The site on bacterial methionine–tRNA ligase considered here is chemically mixed. Lysine and arginine side chains lie among small and hydrophobic residues, beside a turn rich in asparagine and glutamine, so a binder has to reconcile charge, hydrogen bonding and nonpolar packing on one surface. All the structures and binding effects described are computed, and nothing has been measured.

The target sequence: MINFDEFQRVNLRVVKIIEAERVEDSDKLVKLIVDLGNEKRQIVAGIGKKYEPNQLINKEIVIIANLEPREIMGLESQGMLLAAKNQNNQPVLIVPDEEVSPGEKIS

The starting binder, a 118-residue nanobody: EVQLQASGGGLVQPGGSLRLSCAASGIPFGKYDMSWYRQAPGKQREVVATIRDYGTTYYQDSVEGRFTISRDMAKNTVYLQMNSLKPEDTAVYFCNAEPLYFKEPDYWGQGTQVTVSS

Predicted starting complex, target first:
Amino acid sequence: MINFDEFQRVNLRVVKIIEAERVEDSDKLVKLIVDLGNEKRQIVAGIGKKYEPNQLINKEIVIIANLEPREIMGLESQGMLLAAKNQNNQPVLIVPDEEVSPGEKIS
Amino acid sequence: EVQLQASGGGLVQPGGSLRLSCAASGIPFGKYDMSWYRQAPGKQREVVATIRDYGTTYYQDSVEGRFTISRDMAKNTVYLQMNSLKPEDTAVYFCNAEPLYFKEPDYWGQGTQVTVSS
């Protein structure tokens, strides 16, 4: 169990995907450039077996924006997108119910 | 290092039963979704049963009611009890451990052959 102060430290944001491409030598990793409104970031995510890069352009998604950056297959990832898992163990992106400005905070 | 050791395959007559086991080492077992997949000759590998880290189970429609996935947290082992086996269940069965986050790699055991012959 976590308290409310612990939860409030998690910085969740809506972002818009502006570029997407597959990572070489990986069948699931996709490199994304996302717009947070005041900056752009690179996210590396394991959603490529479910989503083609062209399906992702202009899609709004949810990320945790204050994770420590990590290197994944030689690429820097500055945050992590949120996804659920369907009954076939495939990722299902978490998205806003309607379009909002890139970078909006989630509460 | 992560290792998944699958066992329990074999030859069985239609209507028979087998119990597959997958012992896991090198991972905190309760932080992974565990699944059994199968691959028949000339077909794509498909998920058969999953147990989420929080205990919920899912089954492919063709095996629901006949197969049961379970786990023993103390032994870091996941099981697939297969009852009422049919020839169409013939396949190589693989266990899989997937961490909660898709950016992380998942892990596969070596396959174990299940053959149901009439």
């Amino acid at each position: 169990m976590i308290n409310f102060d612990e939860f409030q430290r998690v910085n969740l944001r809506v972002v818009k995907i502006i570029e997407a491409e597959r990572v070489e030598d990986s069948d699931k990793l996709v490199k994304l450039i996302v717009d947070l409104g005041n900056e752009k970031r690179q996210i590396v995510a394991g959603i490529g077996k479910k989503y083609e890069p062209n399906q992702l352009i202009n899609k709004e998604i949810v990320i945790i924006a204050n994770l420590e950056p990590r290197e994944i297959m030689g690429l820097e990832s500055q945050g992590m997108l949120l996804a659920a898992k369907n009954q076939n163990n495939q990722p299902v992106l978490i998205v806003p119910d309607e379009e909002v400005s890139p970078g909006e905070k989630i509460s | 290092e992560v290792q998944l050791q699958a066992s329990g395959g074999g030859l069985v007559q239609p209507g028979g039963s087998l119990r597959l086991s997958c012992a896991a080492s090198g991972i905190p077992f309760g932080k992974y979704d565990m699944s059994w997949y199968r691959q028949a000759p000339g077909k794509q590998r498909e998920v058969v049963a999953t147990i989420r880290d929080y205990g919920t189970t899912y089954y492919q429609d063709s095996v629901e009611g006949r197969f049961t996935i379970s786990r023993d947290m103390a032994k870091n082992t996941v099981y697939l009890q297969m009852n009422s086996l049919k020839p169409e269940d013939t396949a190589v069965y693989f266990c899989n451990a997937e961490p909660l986050y898709f950016k992380e790699p998942d892990y596969w055991g070596q396959g174990t052959q299940v053959t149901v012959s009439s």

Residues are numbered sequentially along each chain, without an antibody numbering scheme. In the starting model, the binder's D33 and E98 form salt bridges with the target's K85. Binder residues S35, Y37, T50 and R52 hydrogen-bond to the target's N89, while its CDR3 loop reaches the target's K28, R70, I72 and M80. Each trial mutates the working design, the best binder so far, and is compared with it.

Trial 1 combines S35→G in CDR1 with R52→G in CDR2 and is strongly disfavored by the calculation. Both original side chains hydrogen-bond to the target's N89, and R52 also rests against K85 and bonds to the backbone of N86. Glycine can replace none of this, and the variant has no reliable placement on the target. The two losses cannot be weighed separately.

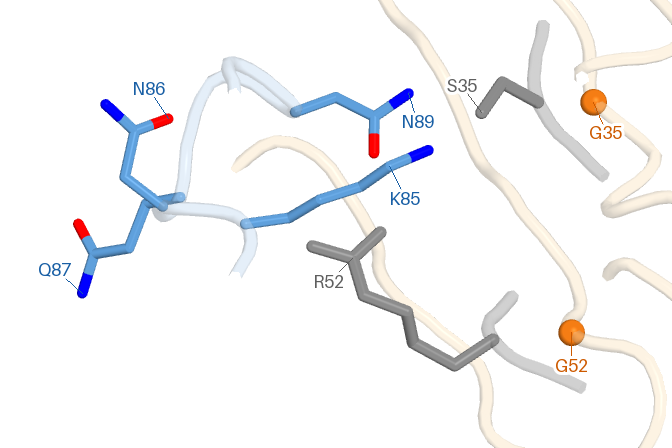
R52→G and S35→G near the target's K85, N86, Q87 and N89, with old side chains in gray, new ones in orange and target residues in blue. Each close-up shows one of several predicted models, with close polar atoms joined by dashes; some don't hold up in repeat predictions, and the text doesn't count them.

Trial 2, T50→S in CDR2 with E104→D in CDR3, comes out ahead in the prediction. Each side chain loses a carbon but the contacts persist: S50 bonds to the target's N89, and the backbone of D104 to its K28. The binder's R52 also no longer sits close to the positive charge of the target's K85, which may relieve some repulsion. Both mutations enter the working design.

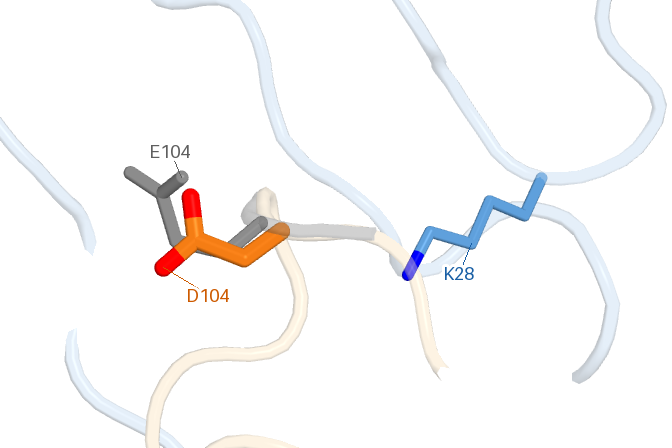
E104→D beside the target's K28.

Trial 3 pairs D33→Y in CDR1 with Y101→M in CDR3 and falls far behind in the prediction. Tyrosine cannot keep the salt bridge from D33 to the target's K85, and methionine replaces the ring that lies against the target's M80. The model cannot settle on a binding arrangement, and either change could be responsible.

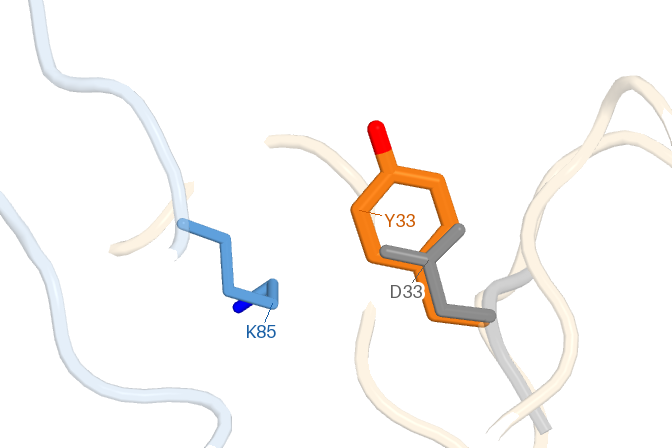
D33→Y beside the target's K85.

In trial 4, the calculation heavily disfavors S50→L, Y58→K, Y101→F and D104→E together. Leucine lacks the hydroxyl that bonds to the target's N89, and lysine replaces a CDR2 ring resting on the target's Q87. The two CDR3 changes are chemically milder, but without a dependable model of the complex they cannot be cleared.

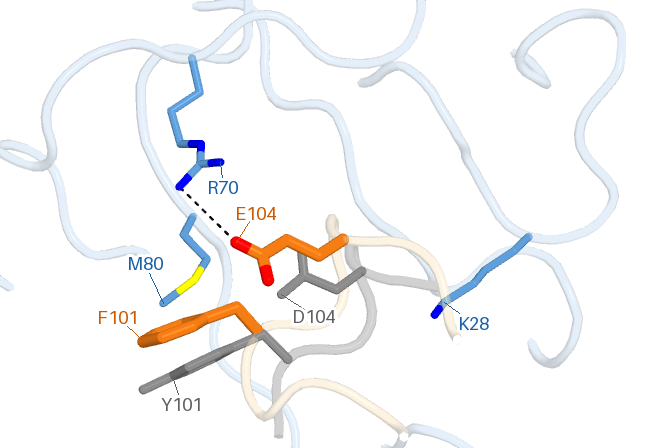
D104→E and Y101→F with the target's K28, R70 and M80.

Trial 5, Y58→W in CDR2 and E98→L in CDR3, comes out behind in the prediction. W58 keeps the packing on the target's Q87 and adds a hydrogen bond to it. L98 lies against the target's K85 and N89, and the binder's P99 gains a backbone bond to K85, but the salt bridge from position 98 is gone. The new contacts plausibly fail to make up for that charge pair.

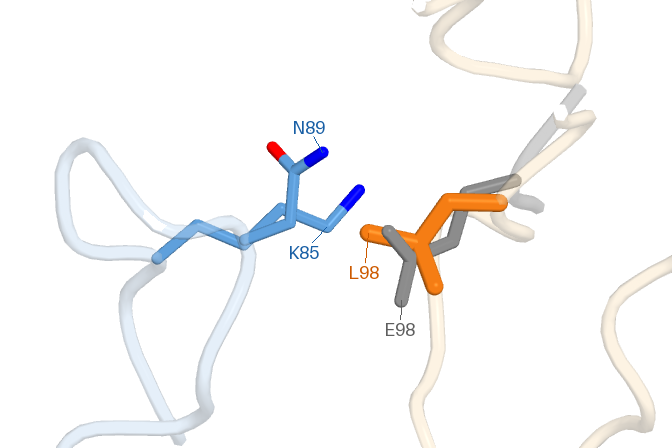
E98→L with the target's K85 and N89.

Trial 6 brings F29→I and G30→Y in CDR1 with P99→S and K103→P in CDR3, a set favored by the calculation. Positions 29, 30 and 99 make little or no target contact before or after. P103 keeps the lysine's contact with the target's I72 but not with M80. Around it, the binder's Y101 gains packing on the target's R70 and I72, and D106 forms a salt bridge with K28, while F102 leaves the target's G46 and Q90. This suggests that CDR3 settles differently. All four mutations are carried forward.

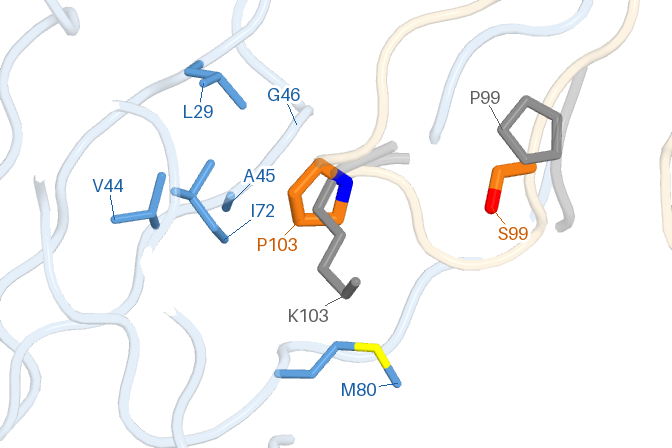
K103→P and P99→S with the target's L29, V44, A45, G46, I72 and M80.

In trial 7, F102→L with D104→E leaves the prediction about level. Leucine gives up the ring's packing on the target's A83 and K85, while glutamate keeps the salt bridge that D104 now makes with the target's R70. Both positions retain their backbone bonds to the target's K28. Either acid seems workable at 104, and the working design stays as it is.

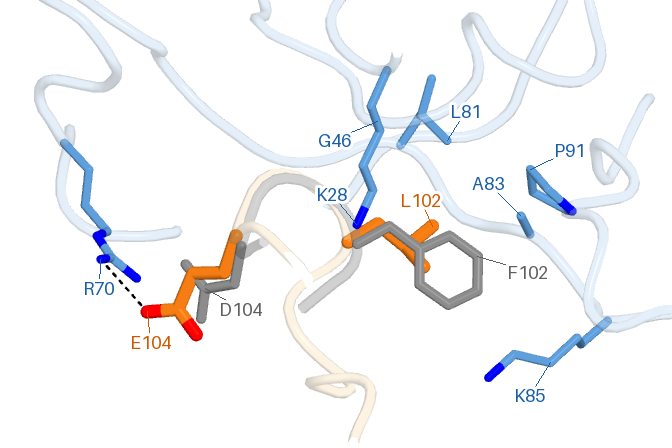
F102→L and D104→E with target residues including K28, R70, A83 and K85.

Trial 8 rewrites the CDR3 tip with Y101→D, F102→Y, P103→D and D104→W, and the calculation disfavors it. Both new aspartates pair with the target's R70, and D103 bonds to the backbone of the target's G46. In exchange, position 104 loses its salt bridge, and positions 101 and 103 no longer cover the target's I72 and M80. Extra charge pairs appear to be a poor substitute for that nonpolar contact.

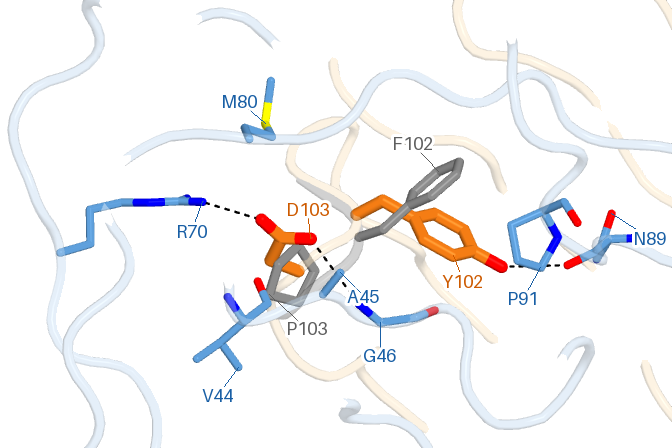
F102→Y and P103→D with target residues including G46, R70 and M80.

Trial 9 makes the single CDR2 mutation Y54→D and lands far behind in the prediction, with no trustworthy binding mode. Y54 has no stable contact with the target, so the contacts do not explain the result. An effect on the loop's shape is possible, since the new acid directly follows the binder's D53.

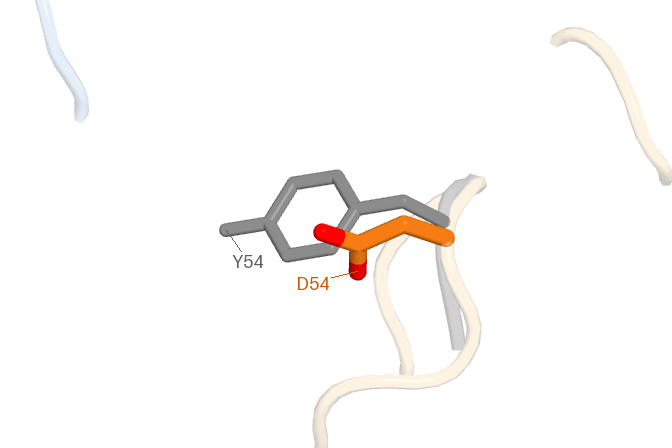
Y54→D laid onto the earlier design's pose, with no target residue near enough to draw.

Trial 10, comprising S50→Y, E98→F, D104→S and D106→Q, is sharply disfavored by the calculation. It removes the acids paired with the target's K85, R70 and K28, and puts a large ring where serine bonds to N89. No convincing complex emerges. Lost charge pairing is a likely cause, though crowding could contribute.

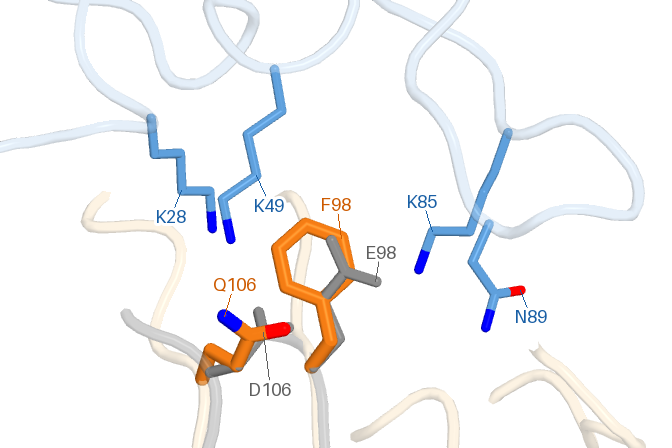
E98→F and D106→Q laid onto the earlier design's pose, with the target's K28, K49, K85 and N89.

With Y58→F, F102→W, P103→N and D104→S, trial 11 comes out behind in the prediction. F58 still rests on the target's Q87. W102 spreads onto the target's L81 and P91 and bonds to the backbones of G46 and A83, while N103 and S104 hydrogen-bond to R70. However, both backbone bonds to the target's K28 disappear, as do the salt bridge to R70 and the packing of the binder's Y101 on R70 and I72. These losses may outweigh the gains.

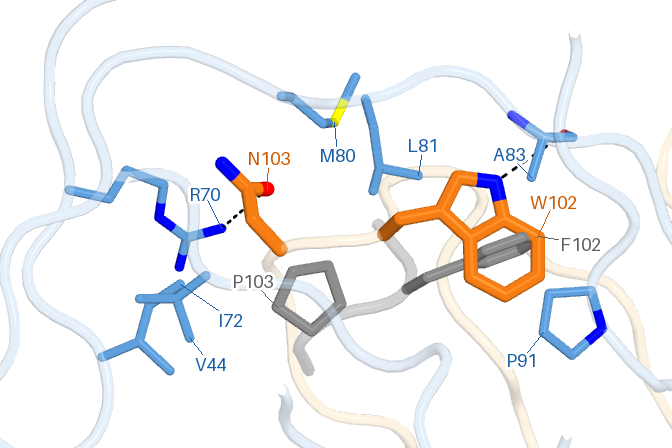
F102→W and P103→N with target residues including R70, I72, L81, A83 and P91.

Trial 12 tests the reversion P103→K alone, which the calculation disfavors. Lysine regains the target's M80 but brings a positive charge near R70. The binder's F102 returns to the target's G46 and Q90, Y101 withdraws from R70 and I72, and D106 loses its bridge to K28. This reverses the contact shifts of trial 6, suggesting that proline contributed to that gain by shaping the loop, avoiding repulsion, or both.

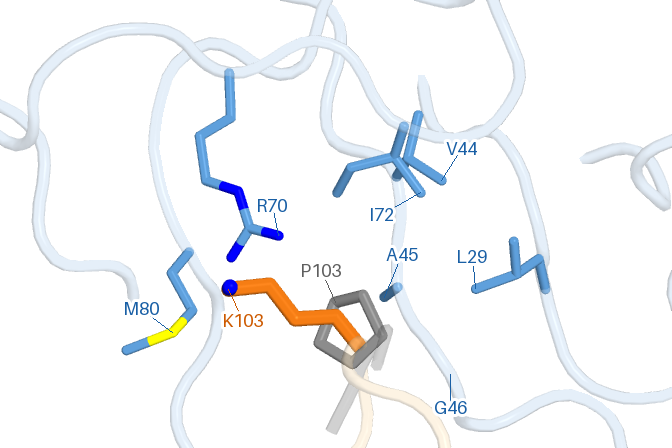
P103→K with target residues including R70, I72 and M80.

Trial 13, F102→R alone, is favored by the calculation. The backbone bond to the target's K28 remains, and the packing moves from the target's A83 and K85 to G46 and P91. Arginine forms no salt bridge, so the benefit may lie in how its long, flexible chain fits this surface. R102 joins the working design.

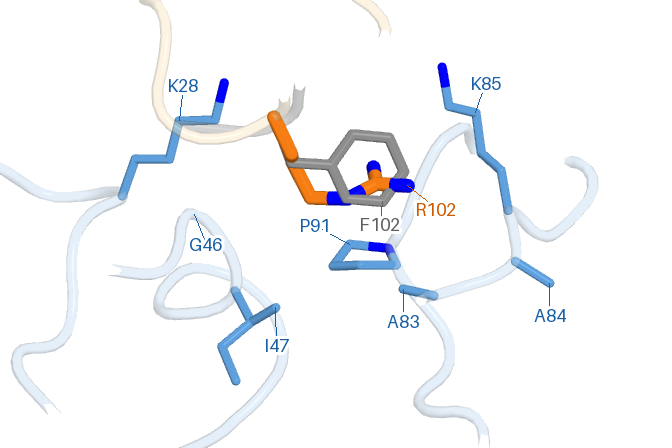
F102→R with target residues including K28, G46, A83, K85 and P91.

In trial 14, Y101→V comes out far behind in the prediction. The tyrosine now spans the target's L67, R70, I72 and M80, whereas valine reaches only M80. Being hydrophobic is apparently not enough here: the side chain also needs the reach and broad face to cover the patch.

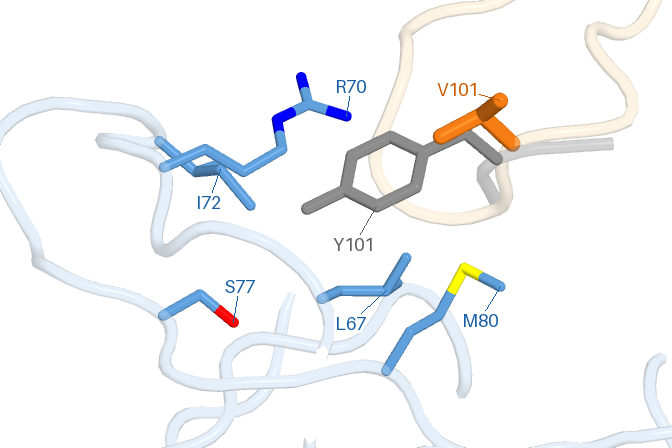
Y101→V with the target's L67, R70, I72, S77 and M80.

Trial 15 combines S50→T and D53→T in CDR2 with L100→E and R102→L in CDR3, and the prediction is essentially unchanged. T50 still bonds to the target's N89, and positions 53 and 100 have little or no contact either way. L102 keeps the target's K28 and G46 but loses P91, while the binder's P103 picks up the target's A45. A positive charge at 102 thus seems dispensable in this combination. None of the four is adopted.

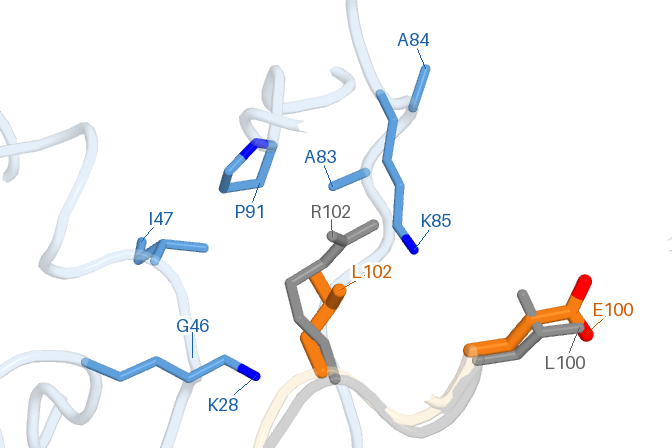
R102→L and L100→E with target residues including K28, G46 and P91.

For trial 16, D33→W, S35→G, L100→F and Y101→W, the calculation is strongly unfavorable. The CDR1 changes remove a salt bridge to the target's K85 and a hydrogen bond to its N89, while the CDR3 changes add bulk near its M80. The variant cannot be placed with confidence, so this says little about tryptophan at 101 on its own.

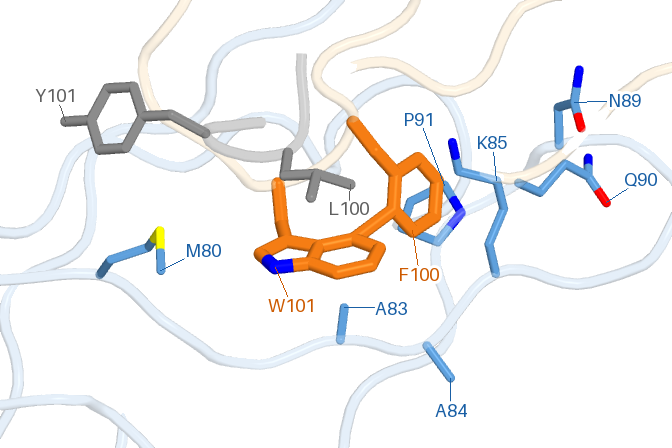
Y101→W and L100→F laid onto the earlier design's pose, with target residues including M80, A83, K85 and N89.

Trial 17, T57→I in CDR2, is neither favored nor disfavored by the calculation. Neither residue makes lasting contact with the target. The binder's R52 gains a hydrogen bond to the backbone of the target's K85, to no evident benefit, and T57 stays.

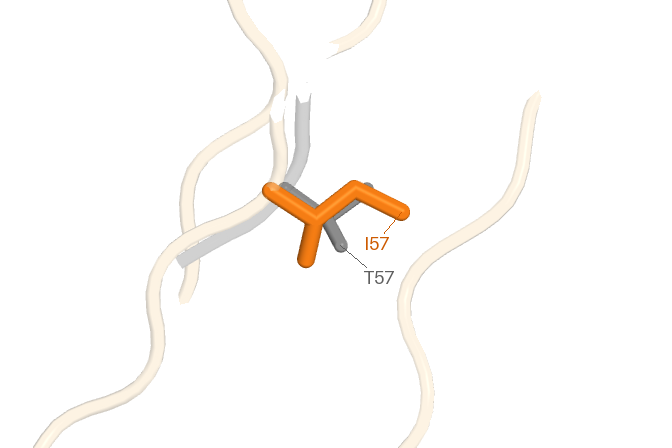
T57→I, with no target residue close enough to appear.

Trial 18, R102→Y, comes out behind in the prediction. Tyrosine keeps the backbone bond to the target's K28 and both touches and hydrogen-bonds to A83, but gives up G46 and P91. Like phenylalanine, it leans toward A83, which seems less useful than the arginine's placement.

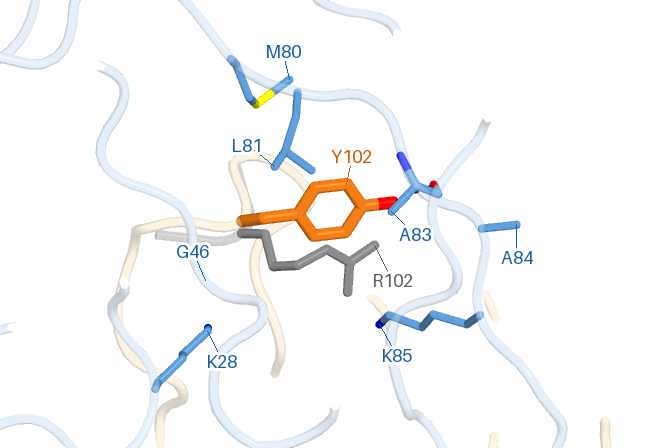
R102→Y with target residues including K28, G46, A83 and K85.

The best design overall is the one from trial 13, carrying F29→I, G30→Y, T50→S, P99→S, F102→R, K103→P and E104→D. It comes out far ahead of the starting nanobody in the prediction, and its modelled interface is moderately confident.

The final sequence: EVQLQASGGGLVQPGGSLRLSCAASGIPIYKYDMSWYRQAPGKQREVVASIRDYGTTYYQDSVEGRFTISRDMAKNTVYLQMNSLKPEDTAVYFCNAESLYRPDPDYWGQGTQVTVSS

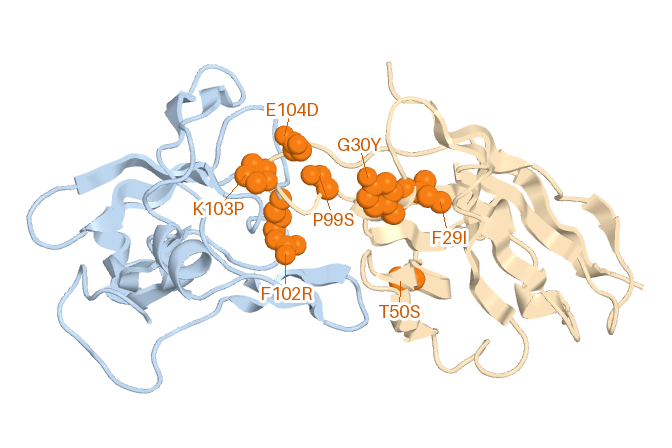
The whole final complex, with the target in pale blue, the binder in pale orange and side chains that differ from the start as orange spheres.

The predictions favor a binder that meets this target's positive charges with acids: D33 and E98 for the target's K85, aspartate or glutamate at 104 for R70, and D106 for K28. They also favor keeping the polar group of S35, Y37, R52 and a serine or threonine at 50 around the target's N89. Support for these positions comes from modelled contacts and combined mutations, so their individual worth is uncertain.

The clearest preferences are in CDR3. Tyrosine at 101 covers the target's L67, R70, I72 and M80, proline at 103 lies against I72, and the backbones of 102 and 104 bond to K28. At 102, arginine is preferred to phenylalanine or tyrosine, with leucine tolerated alongside other changes. The calculations argue against a short side chain at 101, lysine at 103, aspartate at 54, and giving up established salt bridges or nonpolar cover merely to add contacts elsewhere.